Engineer: What is the target?

Analyst: A ribosomal-protein-alanine acetyltransferase from Synergistales, possibly just one domain of it. The site combines a partly acidic helix, neighbouring strands and tyrosine-bearing loops. Every structure and binding effect here is computed, not measured.

Engineer: Here is the target sequence: MELDLCSSADLEGICSVEEQSSVSPWPREVIGADLSGDSPYLYLCARAGDRILGFGTVLRKGKTSELANLAVLPEFRRRGVGSQLLAGLAEIAESLGSLRMNLYVRESNTGAAKLYRLFGFSVLGRHTGYYADGEDALVMEASLPLRLPDDGDGGYPPPG

And the starting design, an 86-residue minibinder: MSKIIIPRKAIFEGMDEEEKEKFSELVRLVVESGASVELEVIPAGGGEYVIKVKSKDPEVLARIAAFFEKYRDYFPNVKRVEIELE

Modelled complex:
């Protein structure tokens, strides 16, 4: 499995992953616009050969980048694809000048919030009525470089 | 180049397929215009949103305004459209 920046050539594969992983897929035209020209959105693809297994997207907002999407084909979930995409996006965001990464999660989605805490995200605040059904969002943020969960389990490798 | 900034999950989960399709047509208009357009979508509560459009090109802004005039019934969740000539 390889990680690399997506391009316009990846549009069909990205749309396919989005359609298989989301209850309300992003429109093709929106993704196409993101992949063309000087977009503030960056897409990272996880692939096996020509097949896109997952992708992630950050919106660059100066010193903060927002994790806008993280999507993995259902049959490849829980195999580290999502974690590798998140780590890769965080590295790219930092290399481009971001000091922090933020994201939004539904207040009710305590599982996702717990998962992001393992990556060093903490809750900064709440965005009232953020979702269409009126649910609030938790606004979570982490400093870059991102702390990876394996650090909590195994610690830093011993010297030499 | 054009920028389309949307809180994607928050906005698209509130759109039915007809609204999404018409929004896609708007995106095509913006991209195919060749003008530099900044289109930003801001949640306004209750499933509604505001569309803000900025450009230095008054002709593309006029086309976008005409688009919303013609197709307003396709956007039941749009609270208002704000158009700004830079």
């Amino acid at each position: 499995m390889e990680l690399d920046l997506c391009s316009s050539a990846d549009l069909e594969g990205i749309c396919s992953v989005e359609e298989q992983s989301s209850v309300s897929p992003w429109p093709r035209e929106v993704i196409g616009a993101d992949l063309s020209g000087d977009s503030p959105y960056l897409y990272l693809c996880a692939r096996a050969g020509d097949r896109i297994l997952g992708f992630g997207t950050v919106l660059r907002k100066g010193k903060t980048s927002e994790l806008a999407n993280l999507a993995v084909l259902p049959e490849f979930r829980r195999r580290g694809v999502g974690s590798q995409l998140l780590a890769g996006l965080a590295e790219i965001a930092e290399s481009l000048g971001s000091l922090r990464m933020n994201l939004y999660v539904r207040e009710s989605n305590t599982g996702a919030a717990k998962l992001y805490r393992l990556f060093g995200f903490s809750v900064l605040g709440r965005h009232t009525g953020y979702y269409a059904d009126g649910e609030d969002a938790l606004v979570m943020e982490a400093s870059l470089p991102l702390r990876l969960p394996d650090d909590g389990d195994g610690g830093y490798p011993p010297p030499g | 180049m054009s920028k389309i900034i949307i809180p994607r999950k928050a906005i698209f989960e509130g759109m039915d397929e007809e609204e999404k399709e018409k929004f896609s047509e708007l995106v095509r208009l913006v991209v195919e215009s060749g003008a530099s357009v900044e289109l930003e979508v801001i949640p306004a509560g209750g499933g509604e949103y505001v569309i803000k459009v900025k450009s230095k090109d008054p002709e593309v802004l006029a086309r976008i305004a005409a688009f919303f005039e013609k197709y307003r019934d396709y956007f039941p969740n749009v609270k208002r459209v704000e158009i700004e000539l830079e």

How do they meet?

Analyst: The binder's first strand runs past target Pro40 and Tyr41. Its first helix lies against target Trp26, Val30, Tyr130 and Tyr131, and its second helix faces target Glu29.

Engineer: What happens with p.Arg8Phe and p.Ala10Met in the binder's first helix?

Analyst: That mutant ranks far lower than the start. Arg8 lies against target Trp26, Val30 and Tyr41, hydrogen-bonds to Tyr41 and forms a salt bridge with Asp34. Phenylalanine gives all that up for target Tyr130. Met10 retains alanine's contacts with target Tyr130 and Tyr131 and adds Pro159 and Gly160. Losing the arginine is a plausible cause, but the swaps come together.

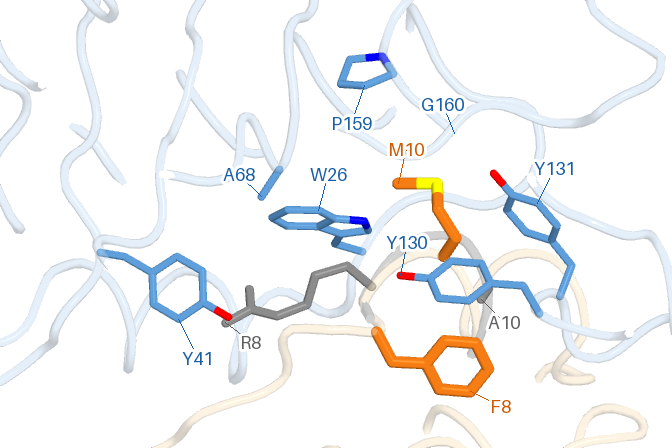
Binder p.Arg8Phe and p.Ala10Met near target Trp26, Tyr41, Tyr130 and Tyr131, with old side chains gray, new ones orange and target residues blue. In every panel, a dashed line is a polar contact in that particular model; the description keeps to bonds found in a majority of the models.

Engineer: And p.Lys20Leu, in the second helix?

Analyst: It is expected to hurt. Lysine hydrogen-bonds to target Ser24 and the backbone of Pro25, whereas leucine only rests on Pro27. Binder Phe12 also loses its backbone hydrogen bond to target Ser24. This loop seems to favor a polar partner.

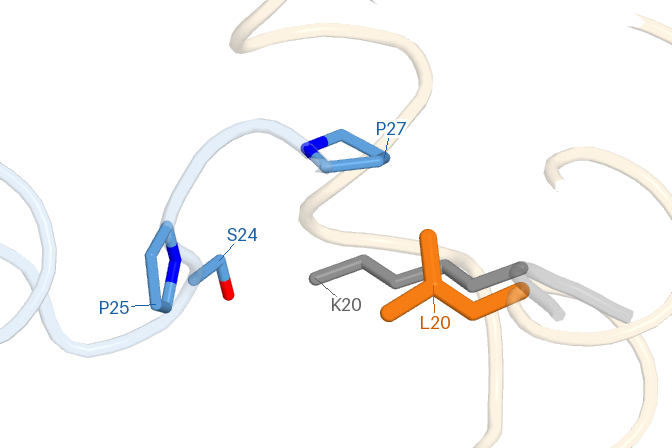
Binder p.Lys20Leu beside target Ser24, Pro25 and Pro27.

Engineer: What about p.Phe12Arg, in the first helix?

Analyst: It gives a much poorer predicted binder. Phenylalanine covers target Trp26, Pro27 and Val30, a nonpolar patch that probably suits a ring better than a charge. The arginine mutant has no reliable placement, so its contacts are unknown.

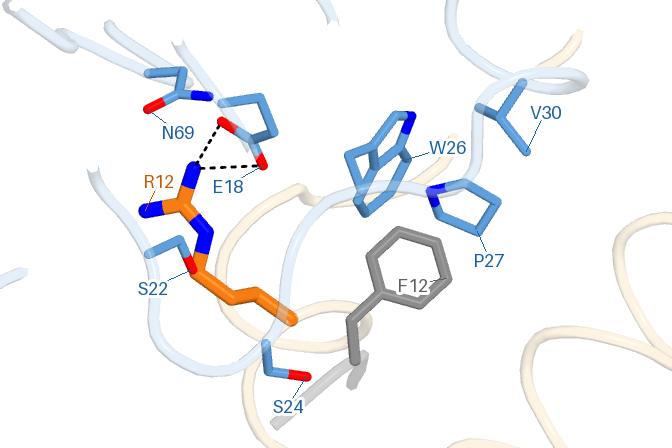
Binder p.Phe12Arg near target Trp26, Pro27 and Val30.

Engineer: How do p.Ile6Met in the first strand and p.Gly46Leu in a loop fare?

Analyst: The pair ranks higher than the start and becomes the working design. Met6 keeps isoleucine's backbone hydrogen bond to target Tyr41, and Leu46, like glycine, only grazes target Ala132. Binder Pro43 eases off target Tyr130. These contacts don't explain the gain, and neither swap can be credited alone.

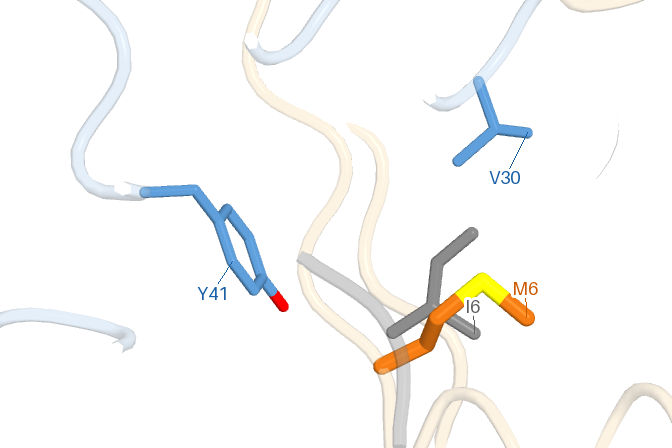
Binder p.Ile6Met beside target Val30 and Tyr41.

Engineer: On that background, what does p.Pro7Met do at the end of the first strand?

Analyst: It is predicted to be very harmful. Proline sits against target Tyr130, while methionine just brushes Trp26 and Tyr41, and the binder shifts. Binder Met6 loses its bond to target Tyr41, and Arg8 leaves target Trp26 for Glu66, close to the like-charged Lys61. Proline's rigid backbone may help position its neighbours.

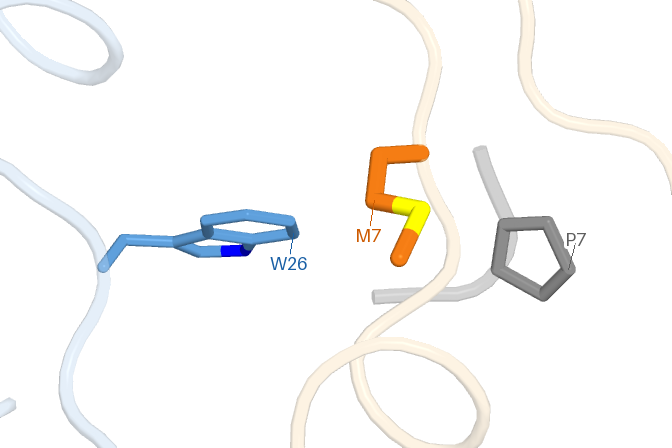
Binder p.Pro7Met near target Trp26, with the old binder laid onto the new pose.

Engineer: Take p.Ser24Leu with p.Arg28Lys, both in the binder's second helix.

Analyst: This mutant falls far below the working design in rank. Both original residues hold target Glu29, serine by a hydrogen bond and arginine by a salt bridge. No dependable pose emerges after the swaps. Leucine cannot replace serine's hydroxyl beside an acid, though its share of the loss is uncertain.

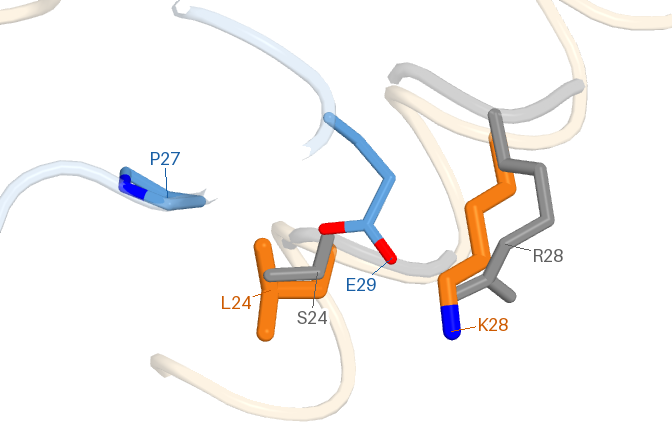
Binder p.Ser24Leu and p.Arg28Lys near target Pro27 and Glu29.

Engineer: What of p.Ser2Ala, early in the first strand?

Analyst: It is expected to help, and joins the working design. Both serine and alanine make only glancing contact with target Ala33. Next door, binder Lys3 gains a salt bridge with target Asp38, while binder Val27 slips off target Val30. Any benefit may be indirect, through how the strand settles.

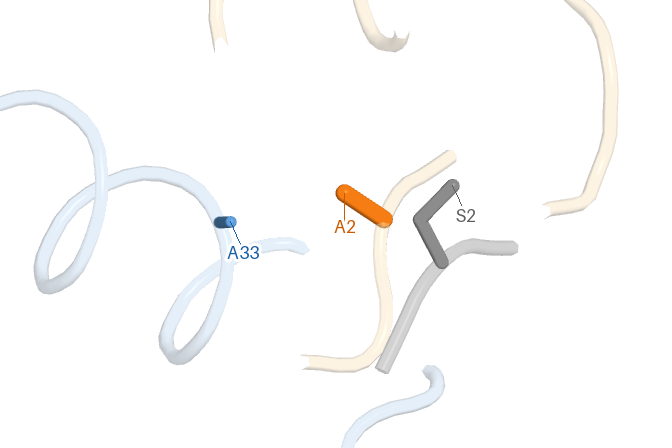
Binder p.Ser2Ala beside target Ala33.

Engineer: And p.Arg8Met by itself?

Analyst: The result is a far poorer predicted binder. Methionine moves to target Tyr130, abandoning Trp26, Val30, Asp34 and Tyr41. The first strand loosens too, with binder Lys3 losing its salt bridge and Ile5 leaving target Pro40. A long, flexible chain seems insufficient without arginine's charged, hydrogen-bonding tip.

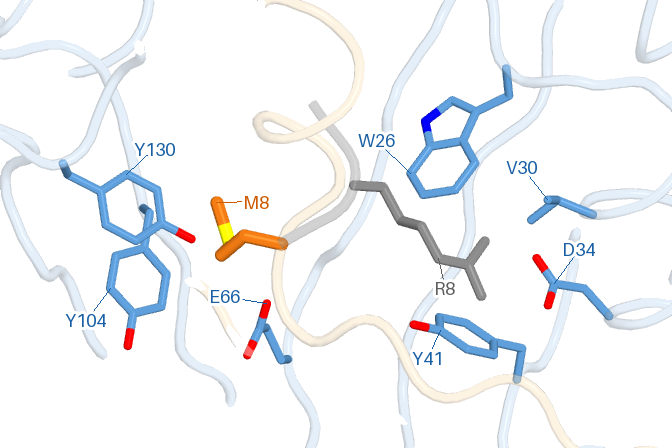
Binder p.Arg8Met among target Trp26, Val30, Asp34, Tyr41 and Tyr130.

Engineer: How about p.Arg8Gln together with p.Phe12Leu?

Analyst: They are expected to hurt badly. Glutamine hydrogen-bonds to target Glu66 instead of occupying arginine's site; it is polar but cannot form a salt bridge. Leu12 still touches target Trp26 and Pro27 but loses Val30 and the backbone bond to Ser24. Binder Met6 moves onto that nonpolar patch, apparently without compensating. Leucine's own effect is unresolved.

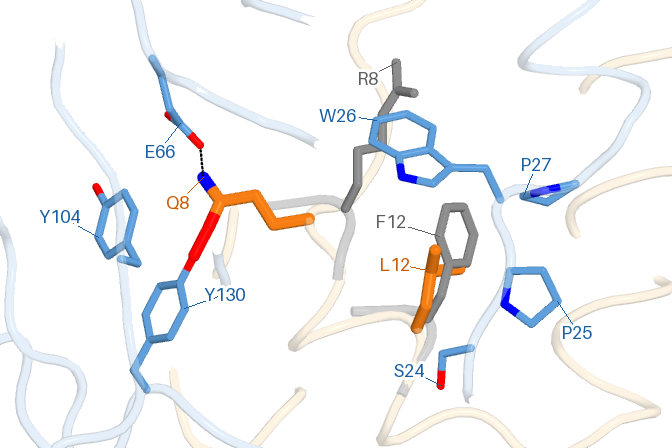
Binder p.Arg8Gln and p.Phe12Leu near target Trp26, Pro27 and Glu66.

Engineer: What does p.Pro7Tyr give?

Analyst: A mutant that ranks much lower. Tyrosine keeps proline's contact with target Tyr130 and adds Tyr104, so the contacts don't explain the drop. As with methionine, the missing backbone constraint may be what matters.

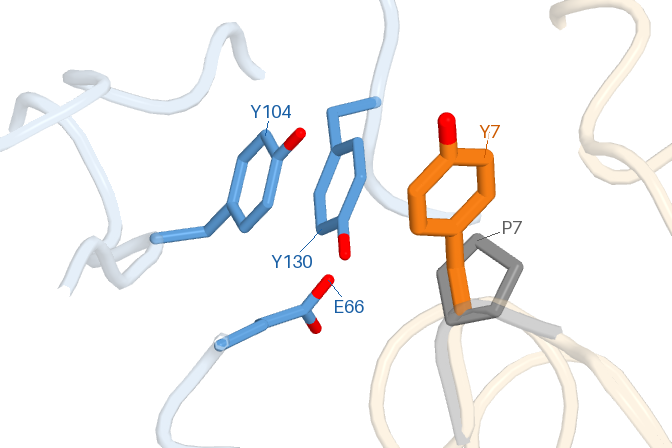
Binder p.Pro7Tyr near target Glu66, Tyr104 and Tyr130.

Engineer: Consider p.Arg8Ile with p.Lys9Gly, neighbours in the first helix.

Analyst: The combination is predicted to be strongly harmful. Arginine's network around target Asp34 and Tyr41 is beyond isoleucine's chemistry, and glycine removes the side chain that touches target Gly160. Glycine could also weaken the helix. The mutant's position is too uncertain to read new contacts or apportion the effect.

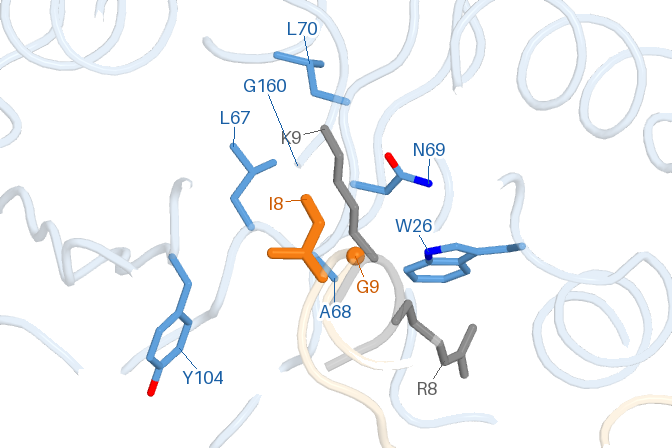
Binder p.Arg8Ile and p.Lys9Gly near target Trp26, Tyr104 and Gly160.

Engineer: And p.Lys3His in the first strand, with p.Gly14Leu in the first helix?

Analyst: That makes a poorer predicted binder. Histidine still lies against target Asp38 and Pro40, but trades lysine's salt bridge for a hydrogen bond to the Asp38 backbone. Leu14 rests on target Ala132, which glycine hardly reaches. The backbone bond to target Tyr41 passes from binder Met6 to Ile4, suggesting that the strand slides. Either swap could be responsible.

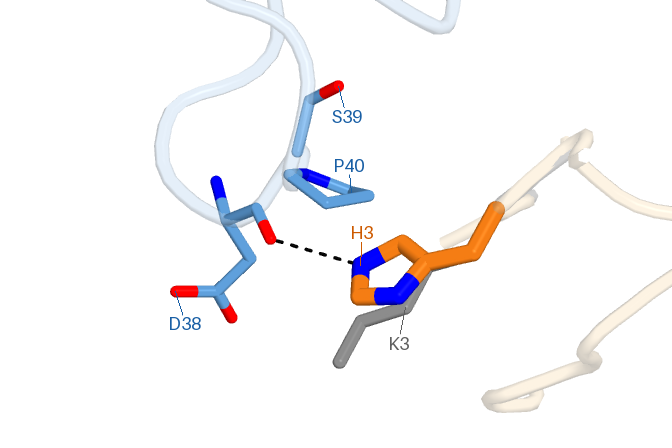
Binder p.Lys3His beside target Asp38, Ser39 and Pro40.

Engineer: What about p.Val27His, in the second helix?

Analyst: It ranks far lower. Valine sits against target Glu29, while histidine contacts Val30 instead. Further away, binder Lys3 loses target Asp38 and Pro40. The larger, polar ring may fit poorly between the helices and disturb the rest of the interface.

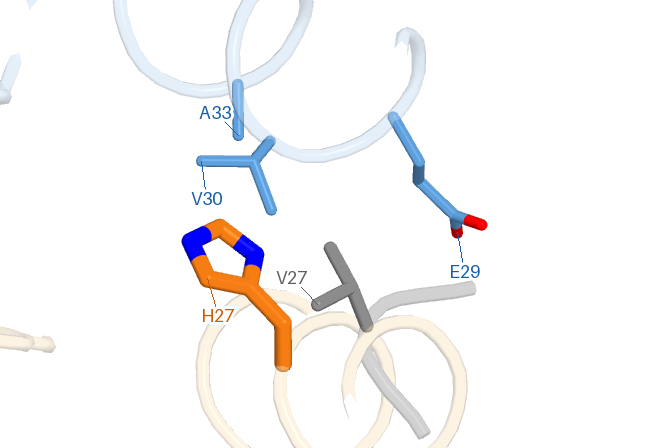
Binder p.Val27His near target Glu29, Val30 and Ala33.

Engineer: How does p.Lys3Pro fare alongside p.Arg28Lys?

Analyst: The pair is expected to hurt. Proline keeps target Pro40 but loses Asp38, and Lys28 has no lasting target contact where arginine pairs with Glu29. Weaker charge pairing is a reasonable inference, though proline may also distort the strand, and neither swap is isolated.

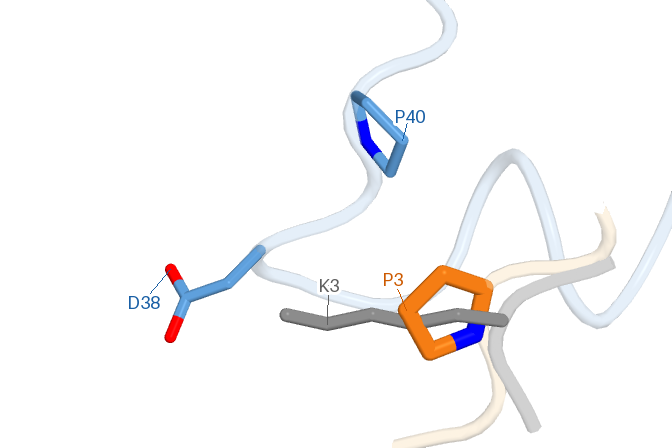
Binder p.Lys3Pro beside target Asp38 and Pro40.

Engineer: And p.Pro43Asn, in the second strand?

Analyst: It is predicted to be helpful and enters the working design. Proline scarcely reaches target Tyr130 by this stage, whereas asparagine lies against it and hydrogen-bonds to its backbone. Binder Leu46 also gains a backbone-to-backbone hydrogen bond with target Gly129, although binder Pro7 loses touch with Tyr130. Securing this loop's backbone probably accounts for the gain.

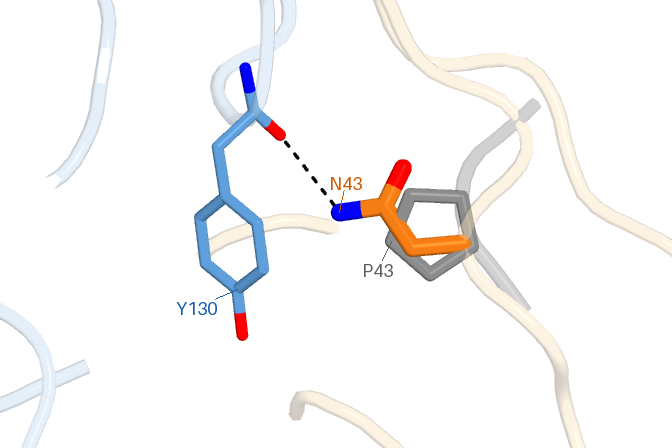
Binder p.Pro43Asn beside target Tyr130.

Engineer: Which design comes out best overall?

Analyst: The one carrying p.Ser2Ala, p.Ile6Met, p.Pro43Asn and p.Gly46Leu. It ranks far higher than the start, and its interface is predicted with confidence.

Its sequence is: MAKIIMPRKAIFEGMDEEEKEKFSELVRLVVESGASVELEVINAGLGEYVIKVKSKDPEVLARIAAFFEKYRDYFPNVKRVEIELE

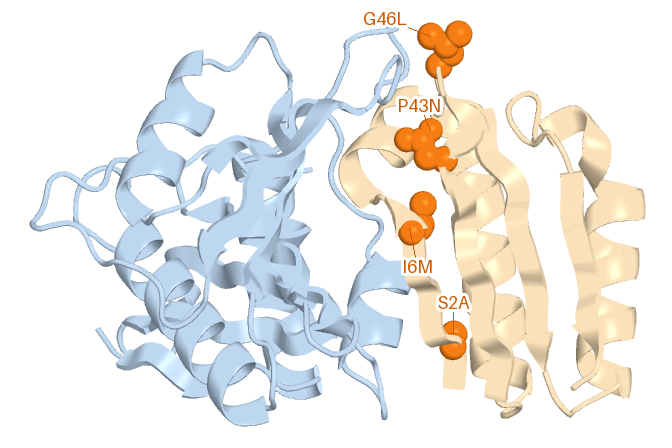
The final complex, with the target pale blue, the binder pale orange and side chains that differ from the start shown as orange spheres.

Engineer: So what does this target want from a binder?

Analyst: The predictions favor arginine at binder position 8, lying across target Trp26, Val30 and Tyr41 to pair with Asp34, and a large nonpolar side chain such as Phe12 over target Trp26 and Pro27.

Around that core, they favor hydrogen-bond donors and complementary charges. Binder Lys20 holds the target's Ser24 and Pro25, binder Ser24 and Arg28 face target Glu29, and binder Asn43 reaches the backbone of target Tyr130. Binder Met6 and Leu46 bond through their backbones to target Tyr41 and Gly129, so their placement may matter more than their side chains. Binder Glu13 pairs with target Arg106 but is never varied. Rigid Pro7 and compact Val27 are also preferred in the binder, even though Pro7 ends up off the target.

The predictions argue against replacing binder Arg8, putting a charge at position 12, or placing a bulky polar ring at 27. They also warn against trading hydrogen bonds for nonpolar contact at position 20, and against assuming that a side chain touching more of the target makes a better design.